# A helical minibinder on an arachnid phosphoserine phosphatase

The surface covered by this binder lay on a phosphoserine phosphatase from Arachnida. It took in a largely nonpolar helical stretch near the N-terminus, with basic side chains at one end, and a neighbouring patch of polar loops and helices. The binder had three helices and 79 residues. All structures and binding outcomes here were computed, and none was measured.

Target sequence: MSLKITPPSLKRTVCINLVAYLTSLPANWIKGYLQNISTMGRLDDRVKSIWRSADAVCFDIDSTVCTDEAIDELAKFVGREKEVAELTQQAMRGNLSFREALAKRLEIIKPSVYIMRRYLETNPPSLTPGIRELISALHERKIPVYLISGGFDTIIQTVADELNIPHSHIFANKIKYYFDGEYAGFDEDQPTSEQDGKAQVIAYLKHRYGYQKLVMIGDGVTDLVASPPADFFIGFGGNQVREKVRKNAKWFVTSFDELTKELKWK

Starting binder: SPDEEDARFIQEELDIAYSVINSMMPSKEAIKVLKVALGVAQWLRREYAKDGMKNVVRVVENFIRFVERKIKEFKEALA

Modelled complex:
Amino acid sequence: MSLKITPPSLKRTVCINLVAYLTSLPANWIKGYLQNISTMGRLDDRVKSIWRSADAVCFDIDSTVCTDEAIDELAKFVGREKEVAELTQQAMRGNLSFREALAKRLEIIKPSVYIMRRYLETNPPSLTPGIRELISALHERKIPVYLISGGFDTIIQTVADELNIPHSHIFANKIKYYFDGEYAGFDEDQPTSEQDGKAQVIAYLKHRYGYQKLVMIGDGVTDLVASPPADFFIGFGGNQVREKVRKNAKWFVTSFDELTKELKWK
Amino acid sequence: SPDEEDARFIQEELDIAYSVINSMMPSKEAIKVLKVALGVAQWLRREYAKDGMKNVVRVVENFIRFVERKIKEFKEALA
Repeated sequence: MSLKITPPSLKRTVCINLVAYLTSLPANWIKGYLQNISTMGRLDDRVKSIWRSADAVCFDIDSTVCTDEAIDELAKFVGREKEVAELTQQAMRGNLSFREALAKRLEIIKPSVYIMRRYLETNPPSLTPGIRELISALHERKIPVYLISGGFDTIIQTVADELNIPHSHIFANKIKYYFDGEYAGFDEDQPTSEQDGKAQVIAYLKHRYGYQKLVMIGDGVTDLVASPPADFFIGFGGNQVREKVRKNAKWFVTSFDELTKELKWK
Repeated sequence: SPDEEDARFIQEELDIAYSVINSMMPSKEAIKVLKVALGVAQWLRREYAKDGMKNVVRVVENFIRFVERKIKEFKEALA
């Protein structure tokens, strides 16, 4: 049983709110408090300026463009959800490497070409509210959009089709099959099969195409630590909130509308 | 001793406010913020006075005088 915290009285609450108001003042009003006197108000404007001037945008898929985690949904489809979830937890606790966890989960699921076909036929992508409008706004500005994911290219192609993103802009893992269509492993040469794979993809994109203001958007730590080489990271918490991302992202949003509105104002 | 308990609580909160206000630089914007703080403090004084809480009222009145002095100082610095 947890202790029930009694809310402060109205008069105490008003005093608390006064103090909160005063302690939230811009740093340029408080000498010696922050070393960069004008930066707090300018930081918010700077962040939005970077977003408005982005020359490429990269999105994670799971829990960002899509509302759910594809490997968990696939595991559910084949009746192995519990076993796969346990391996995911082991990886999050550091008991398995990223590659080991991917391999072990896929060995449980054993996704044949036939399983994947049935899965795709009965499980259309569940897009996060607001993502269509955001991608459309980026396309109107002629800003290339990339999808970078630890998930699988065949699933992500359906997402890209829904969002009018070229398949050449997908960087994802690939399932291998034997001649009879049975699961035969995954392509270990794909960067996204490694823990730092998203950073590797972004470095490749910046080198290959010369992007100067590439923005990464995602909900996970692997997305956060891909900046650098991404020039900026925006944390997305509309589907789930990861505390490390919320605390460390310089811009954290819970709705894509927050980003879309900044593209419509010129 | 609800009066004494609330006086201690309010004093501890207002000590933070004293610290922030003492670090403020004079500006027209700072004066607007101080006027908000003054209005809130005057409301607190009236409400605690209705309850007969003399110690809380004294704590809040001290803060009111401090804010009034800062407003005067900032106006003079900008004149």

Each variant was built from the best design so far, called the reference, and compared with it.

## The target's N-terminal helices

The first variant had glutamate in place of Asp6, histidine in place of Gln11, proline in place of Val33 and lysine in place of Arg58. The starting binder had no reliable placement from which to read contacts. In the modelled complex, the variant bound more favorably, and it became the reference. Glu6 formed a salt bridge with target Arg12, and Pro33 nestled against target Tyr21, Leu25 and Trp29, while His11 and Lys58 found no lasting partner. Either the charge pair or the nonpolar packing could have contributed.

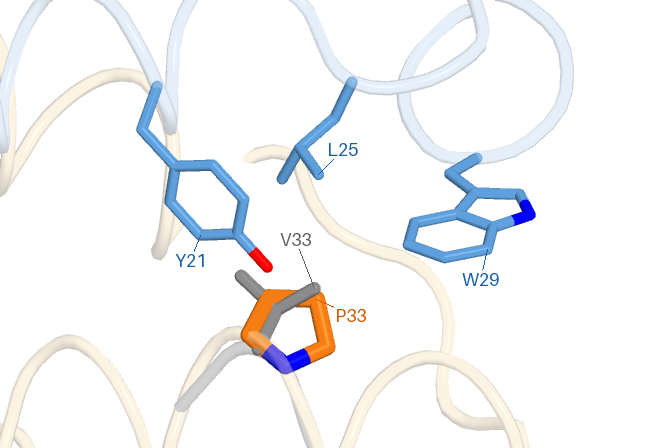
Proline (orange) in place of Val33 (gray) near target Tyr21, Leu25 and Trp29 (blue), with the old binder laid onto the new pose. The close-ups each come from a single predicted structure, whose polar contacts are dashed; the text counts only contacts that most of the models share.

Next came lysine in place of Glu4, threonine in place of Val20, tyrosine in place of Met25 and glutamate in place of Asp51. Glu4 had been free, Val20 had touched target Leu22 and Thr23, Met25 had held target Trp29 through packing and a backbone hydrogen bond, and Asp51 had paired with target Lys11. Set against the reference, this was a weaker predicted binder. It could not be placed reliably, and one possible cost was threonine's hydroxyl beside a leucine.

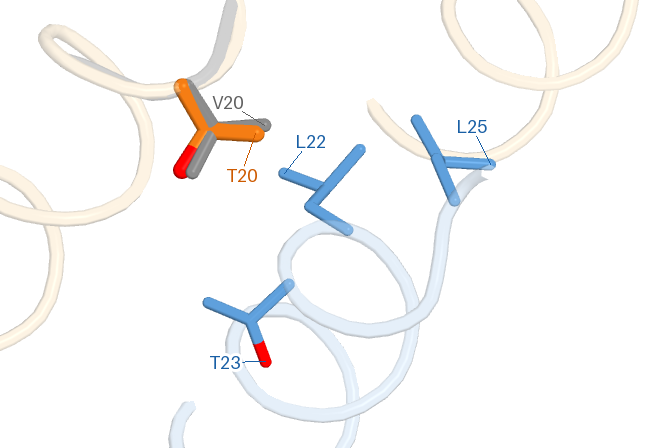
Threonine in place of Val20, overlaid on the reference pose near target Leu22, Thr23 and Leu25.

Glycine in place of Phe9 was paired with phenylalanine in place of Ala37. Phe9 had rested on target Arg12 and Ile16, and Ala37 on target Leu18. With these edits made, predicted binding fell sharply, and no dependable pose remained. Glycine removes packing and destabilizes helices, while phenylalanine may have been too large for the space beside Leu18.

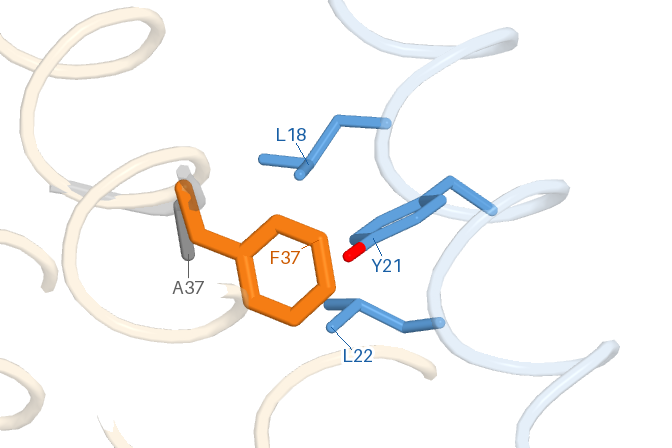
Phenylalanine in place of Ala37, overlaid on the reference pose near target Leu18, Tyr21 and Leu22.

Another variant carried lysine in place of Arg8, tryptophan in place of Ile21, glutamate in place of Asp51 and leucine in place of Arg69. Ile21 had touched target Leu22 and Asp51 target Lys11; neither arginine had a regular partner. The prediction was reduced binding, with the placement uncertain. The bulky indole may have crowded Leu22, although both variants containing Glu51 had now fared worse.

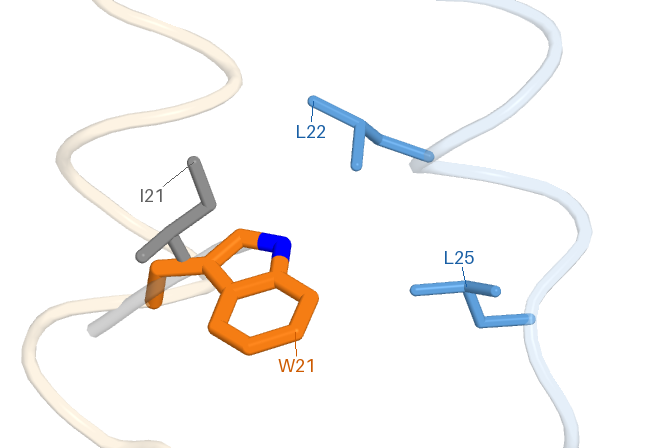
Tryptophan in place of Ile21, overlaid on the reference pose near target Leu22 and Leu25.

Proline in place of Met25 came with three reversions: glutamine in place of His11, valine in place of Pro33 and arginine in place of Lys58. Only Met25 and Pro33 had engaged the target, both around its Trp29. Predicted binding was essentially unchanged, and the reference was kept. Pro25 touched Trp29 without the backbone bond, Val33 took over Pro33's partners, and a shifted pose traded contacts elsewhere. Of the first variant's edits only Glu6 remained, which suggested, without proving, that it mattered most.

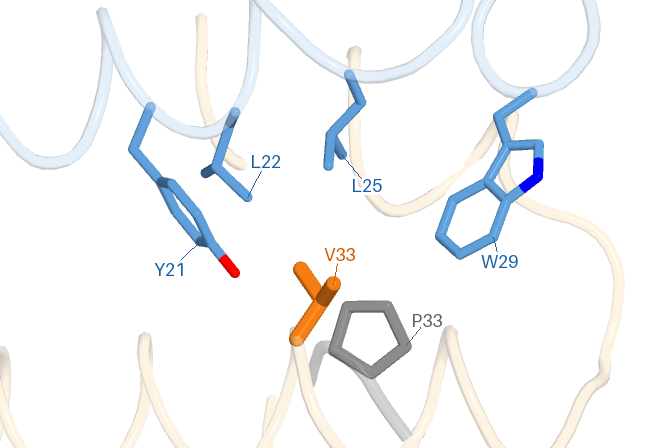
Valine in place of Pro33, beside target Tyr21, Leu22, Leu25 and Trp29.

Glutamate in place of Ala37 was a lone edit opposite target Leu18. In the simulated complex, the variant bound far less favorably and found no settled position. Burying a carboxylate against leucine was probably costly. Together with the phenylalanine variant, this pointed to a site suited to something small and nonpolar.

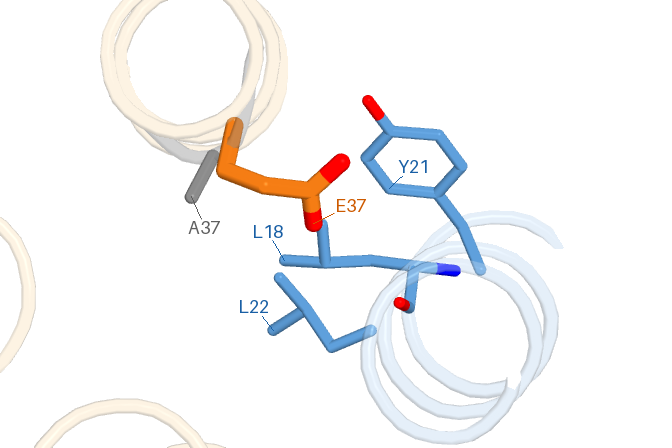
Glutamate in place of Ala37, overlaid on the reference pose near target Leu18, Tyr21 and Leu22.

## Along the binder's first helix

Arginine in place of Glu12 reversed a charge that had no consistent target contact. Compared with the reference, the variant was a weaker binder in the model. The new arginine found no partner either, but the pose moved and binder Phe63 left target Leu18. The local contacts did not explain the loss.

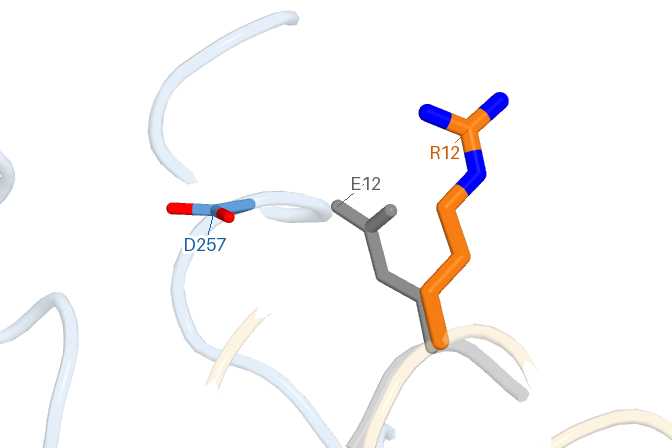
Arginine in place of Glu12, near target Asp257.

The next edits were glutamine in place of both Glu5 and Glu6, aspartate in place of Glu12 and glutamate in place of Asp15. Glu5 had grazed target Arg12 and Glu6 had formed a salt bridge with it; the others had been free. When these edits were made, computed binding went down and the pose became uncertain. Neutralizing the partner of Arg12 was a plausible cause.

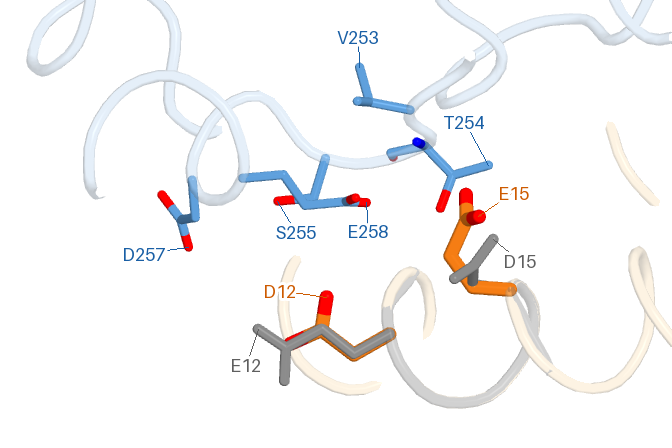
Glutamate in place of Asp15 and aspartate in place of Glu12, overlaid on the reference pose near target Thr254, Ser255 and Asp257.

Aspartate in place of Glu6 was combined with glutamine in place of His11, alanine in place of Pro33 and isoleucine in place of Val36. His11 had been free, Glu6 had held target Arg12, and Pro33 and Val36 had shared the patch around target Tyr21. The predicted call was reduced binding, and no trustworthy placement emerged. The shorter acid may have reached Arg12 poorly, or the altered shapes may have fitted Tyr21 less well.

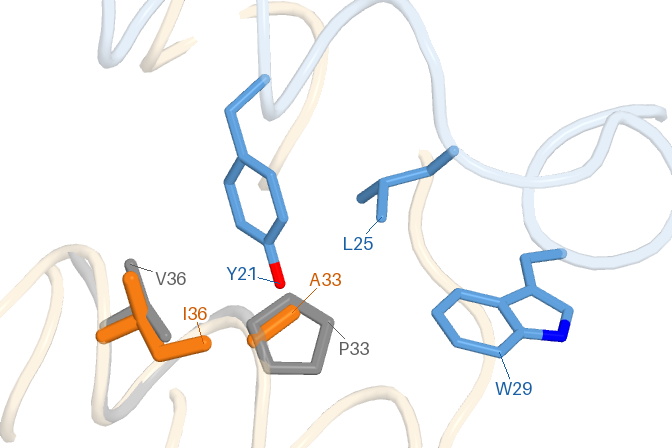
Alanine in place of Pro33 and isoleucine in place of Val36, overlaid on the reference pose near target Tyr21, Leu25 and Trp29.

Tyrosine in place of Glu4 and asparagine in place of Asp15 replaced two acids without lasting target contacts. Expected binding improved greatly, and this variant became the reference. Tyr4 lay against target Pro129, Arg132 and Glu133, hydrogen bonding to Glu133 and to the backbone of Gly130 and Arg132. Asn15 met target Thr254. In the shifted pose, binder Arg8 reached target Pro129 and Glu133, although binder Met25 lost its backbone bond and binder Phe63 its packing. Tyrosine's ring and hydroxyl seemed well matched to this loop, but shedding negative charge near the target's acids could also have helped.

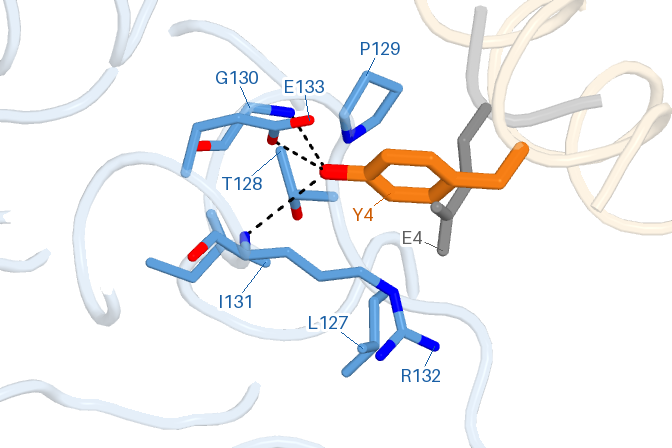
Tyrosine in place of Glu4, beside target Pro129, Gly130, Arg132 and Glu133.

The following variant had aspartate in place of both Arg8 and Phe9, glutamine in place of Glu12 and tyrosine in place of Asn22. Arg8 had formed salt bridges with target Glu133 and Asp257, and Phe9 had covered target Arg12 and Ile16. Glu12 had hydrogen bonded to target Ser255, and Asn22 had touched target Arg246. In simulation, the variant bound far less favorably and lacked a clear pose. Charge repulsion at position 8 and lost packing at position 9 were both likely contributors.

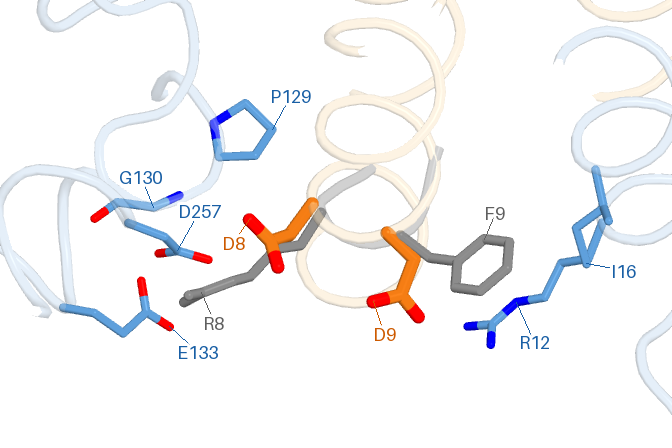
Aspartate in place of Arg8 and Phe9, overlaid on the reference pose near target Arg12, Ile16, Glu133 and Asp257.

Leucine in place of Phe9 and asparagine in place of Pro33 changed the residues facing, respectively, target Arg12 and Ile16 and target Tyr21, Leu25 and Trp29. Against the reference, this was a much weaker predicted binder, with no secure placement. Leucine may have covered less surface than the ring, and a polar amide probably suited the nonpolar patch less than proline or valine had.

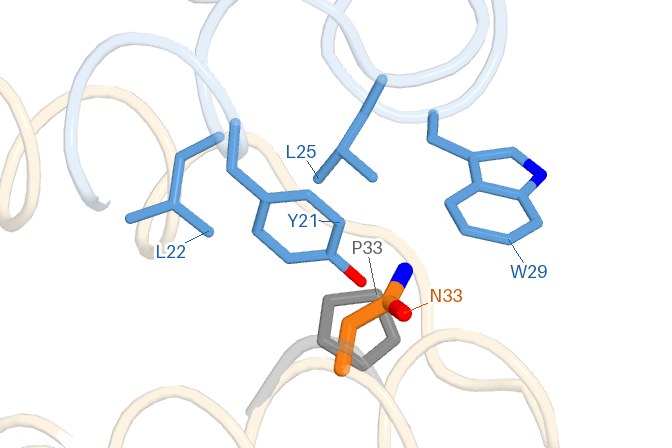
Asparagine in place of Pro33, overlaid on the reference pose near target Tyr21, Leu25 and Trp29.

## The target's polar loops

Glutamine in place of Asn62 lengthened a third-helix side chain that had hydrogen bonded to target Asn239 and the backbone of target Thr67. With this single edit, predicted binding dropped steeply. Gln62 kept the Thr67 bond and still touched Asn239, but no longer hydrogen bonded to it. Binder Lys58 and Lys70 also lost salt bridges to target Glu73 and Glu243. One extra methylene apparently upset a closely spaced polar network.

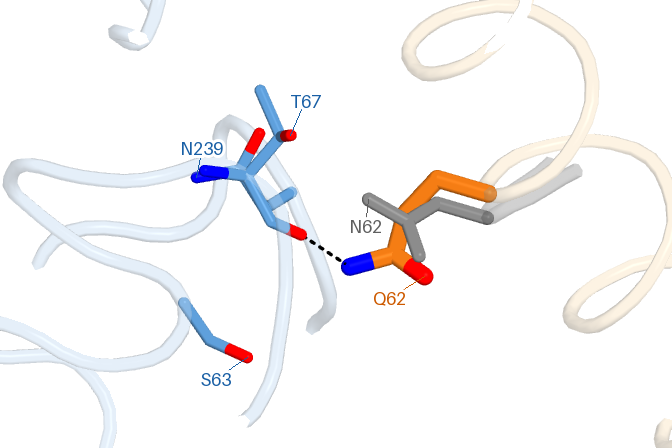
Glutamine in place of Asn62, beside target Ser63, Thr67 and Asn239.

Glutamate went in place of both Tyr4 and Arg8, which had shared target Pro129 and Glu133. The prediction was greatly reduced binding. The binder shifted, so that Glu4 paired with target Lys244 and Glu8 only brushed target Asn248. The target's acids had probably repelled this end of the helix, and new backbone bonds at target Trp29 and Lys31 did not compensate.

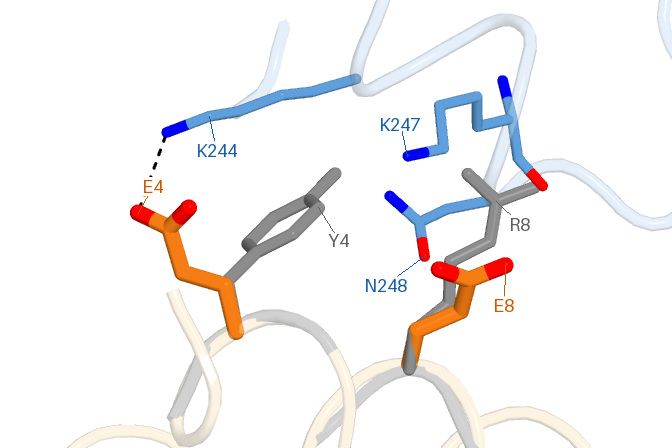
Glutamate in place of Tyr4 and Arg8 near target Lys244, Lys247 and Asn248, with the old binder laid onto the new pose.

Glutamate in place of Arg8 was also tried with serine in place of Asn15, glutamine in place of the binder's Ile16 and aspartate in place of Asn55. On the target, Arg8 had held Glu133 and Asp257, Asn15 had touched Thr254, the isoleucine had met Val19 and Tyr33, and Asn55 had bonded to Ser126. Modelled binding deteriorated severely. Glu8 now faced both acids, Gln16 kept only Val19 and Asp55 scarcely reached Ser126, though Ser15 held on to Thr254. Repulsion was a likely factor, since every variant with an acid at position 8 did far worse, but none isolated that edit.

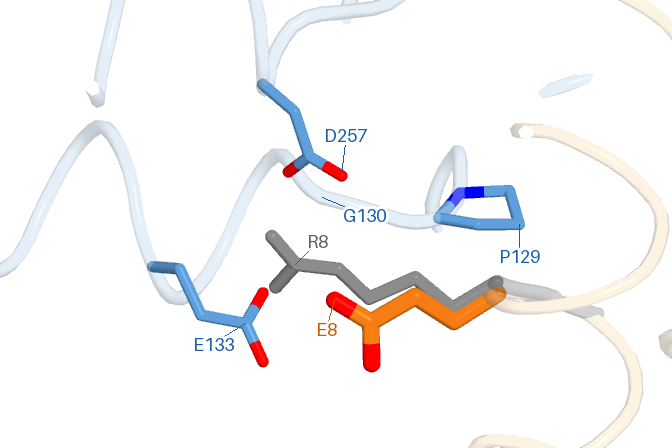
Glutamate in place of Arg8, beside target Pro129, Glu133 and Asp257.

## Around target Cys15 and Val241

Lysine in place of Glu13 came with tryptophan in place of Glu47. Glu13 had leaned on target Cys15 and Ile16, and Glu47 on target Lys11. In the computed complex, the variant bound about as favorably as the reference, and it was not carried forward. Lys13 retained Cys15 and Trp47 retained Lys11, suggesting that these positions supplied packing that did not depend on an acid.

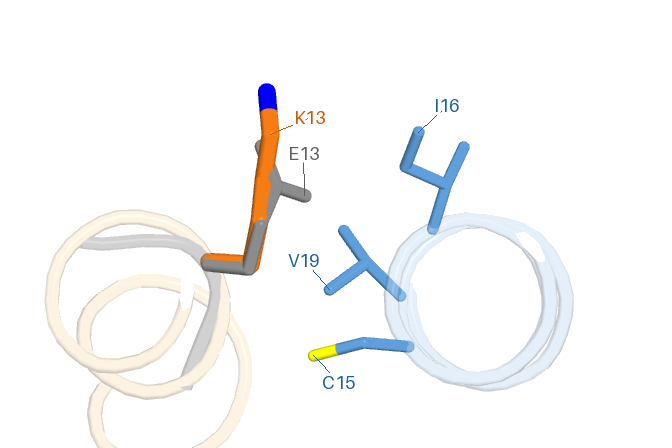
Lysine in place of Glu13, beside target Cys15, Ile16 and Val19.

Leucine in place of Phe66 changed a side chain resting on target Val241. Set against the reference, the variant was a stronger predicted binder, and the edit was kept. Leu66 still touched Val241, while some contacts elsewhere disappeared, including binder Lys70's salt bridge to target Glu243. The smaller side chain may have fitted more comfortably, but the contacts alone did not account for the gain.

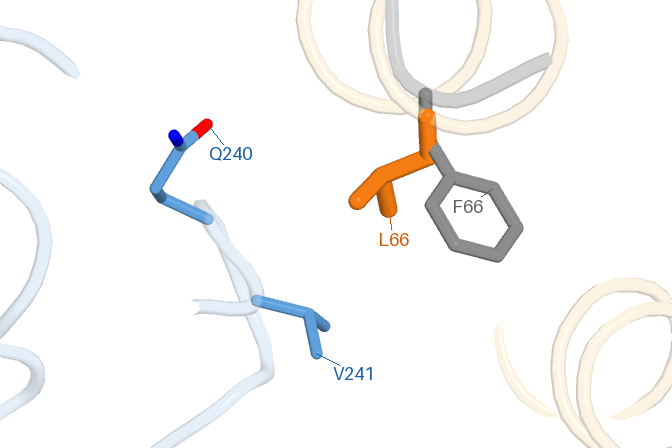
Leucine in place of Phe66, beside target Gln240 and Val241.

## The whole interface

The Leu66 variant was the best overall and was predicted to bind far better than the start, in a well-defined pose. It also carried Tyr4, Glu6, His11, Asn15, Pro33 and Lys58.

Final binder: SPDYEEARFIHEELNIAYSVINSMMPSKEAIKPLKVALGVAQWLRREYAKDGMKNVVKVVENFIRLVERKIKEFKEALA

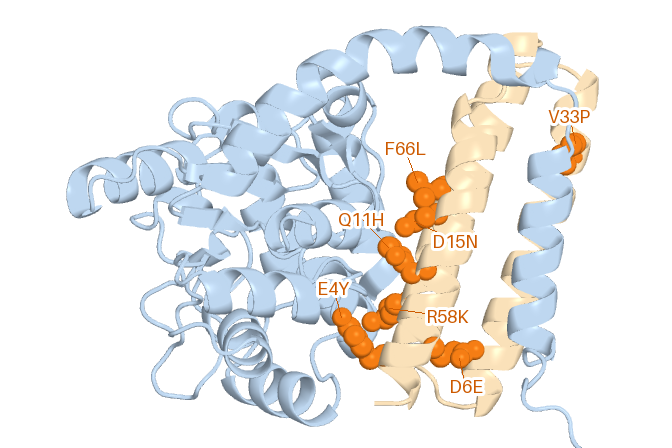
The final complex, with the target pale blue, the binder pale orange and side chains that differ from the start as orange spheres.

Along the target's N-terminal helices, the predictions favored a nonpolar binder face with small Ala37 against target Leu18. Combined edits also supported phenylalanine at binder position 9, proline or valine at 33, and glutamate at 6 to reach target Arg12. Across the polar patch, the predictions favored Tyr4 and Arg8 by target Pro129 and Glu133, neutral Asn15 by target Thr254, asparagine over glutamine at 62, and leucine over phenylalanine at 66. Binder positions 13 and 47 appeared tolerant. The clearest things to avoid were an acid at 37, a longer amide at 62 and, in the earlier pose, arginine at 12. Acids at 4 or 8, bulk at 37 and loss of the ring at 9 were also disfavored, though seen only alongside other edits.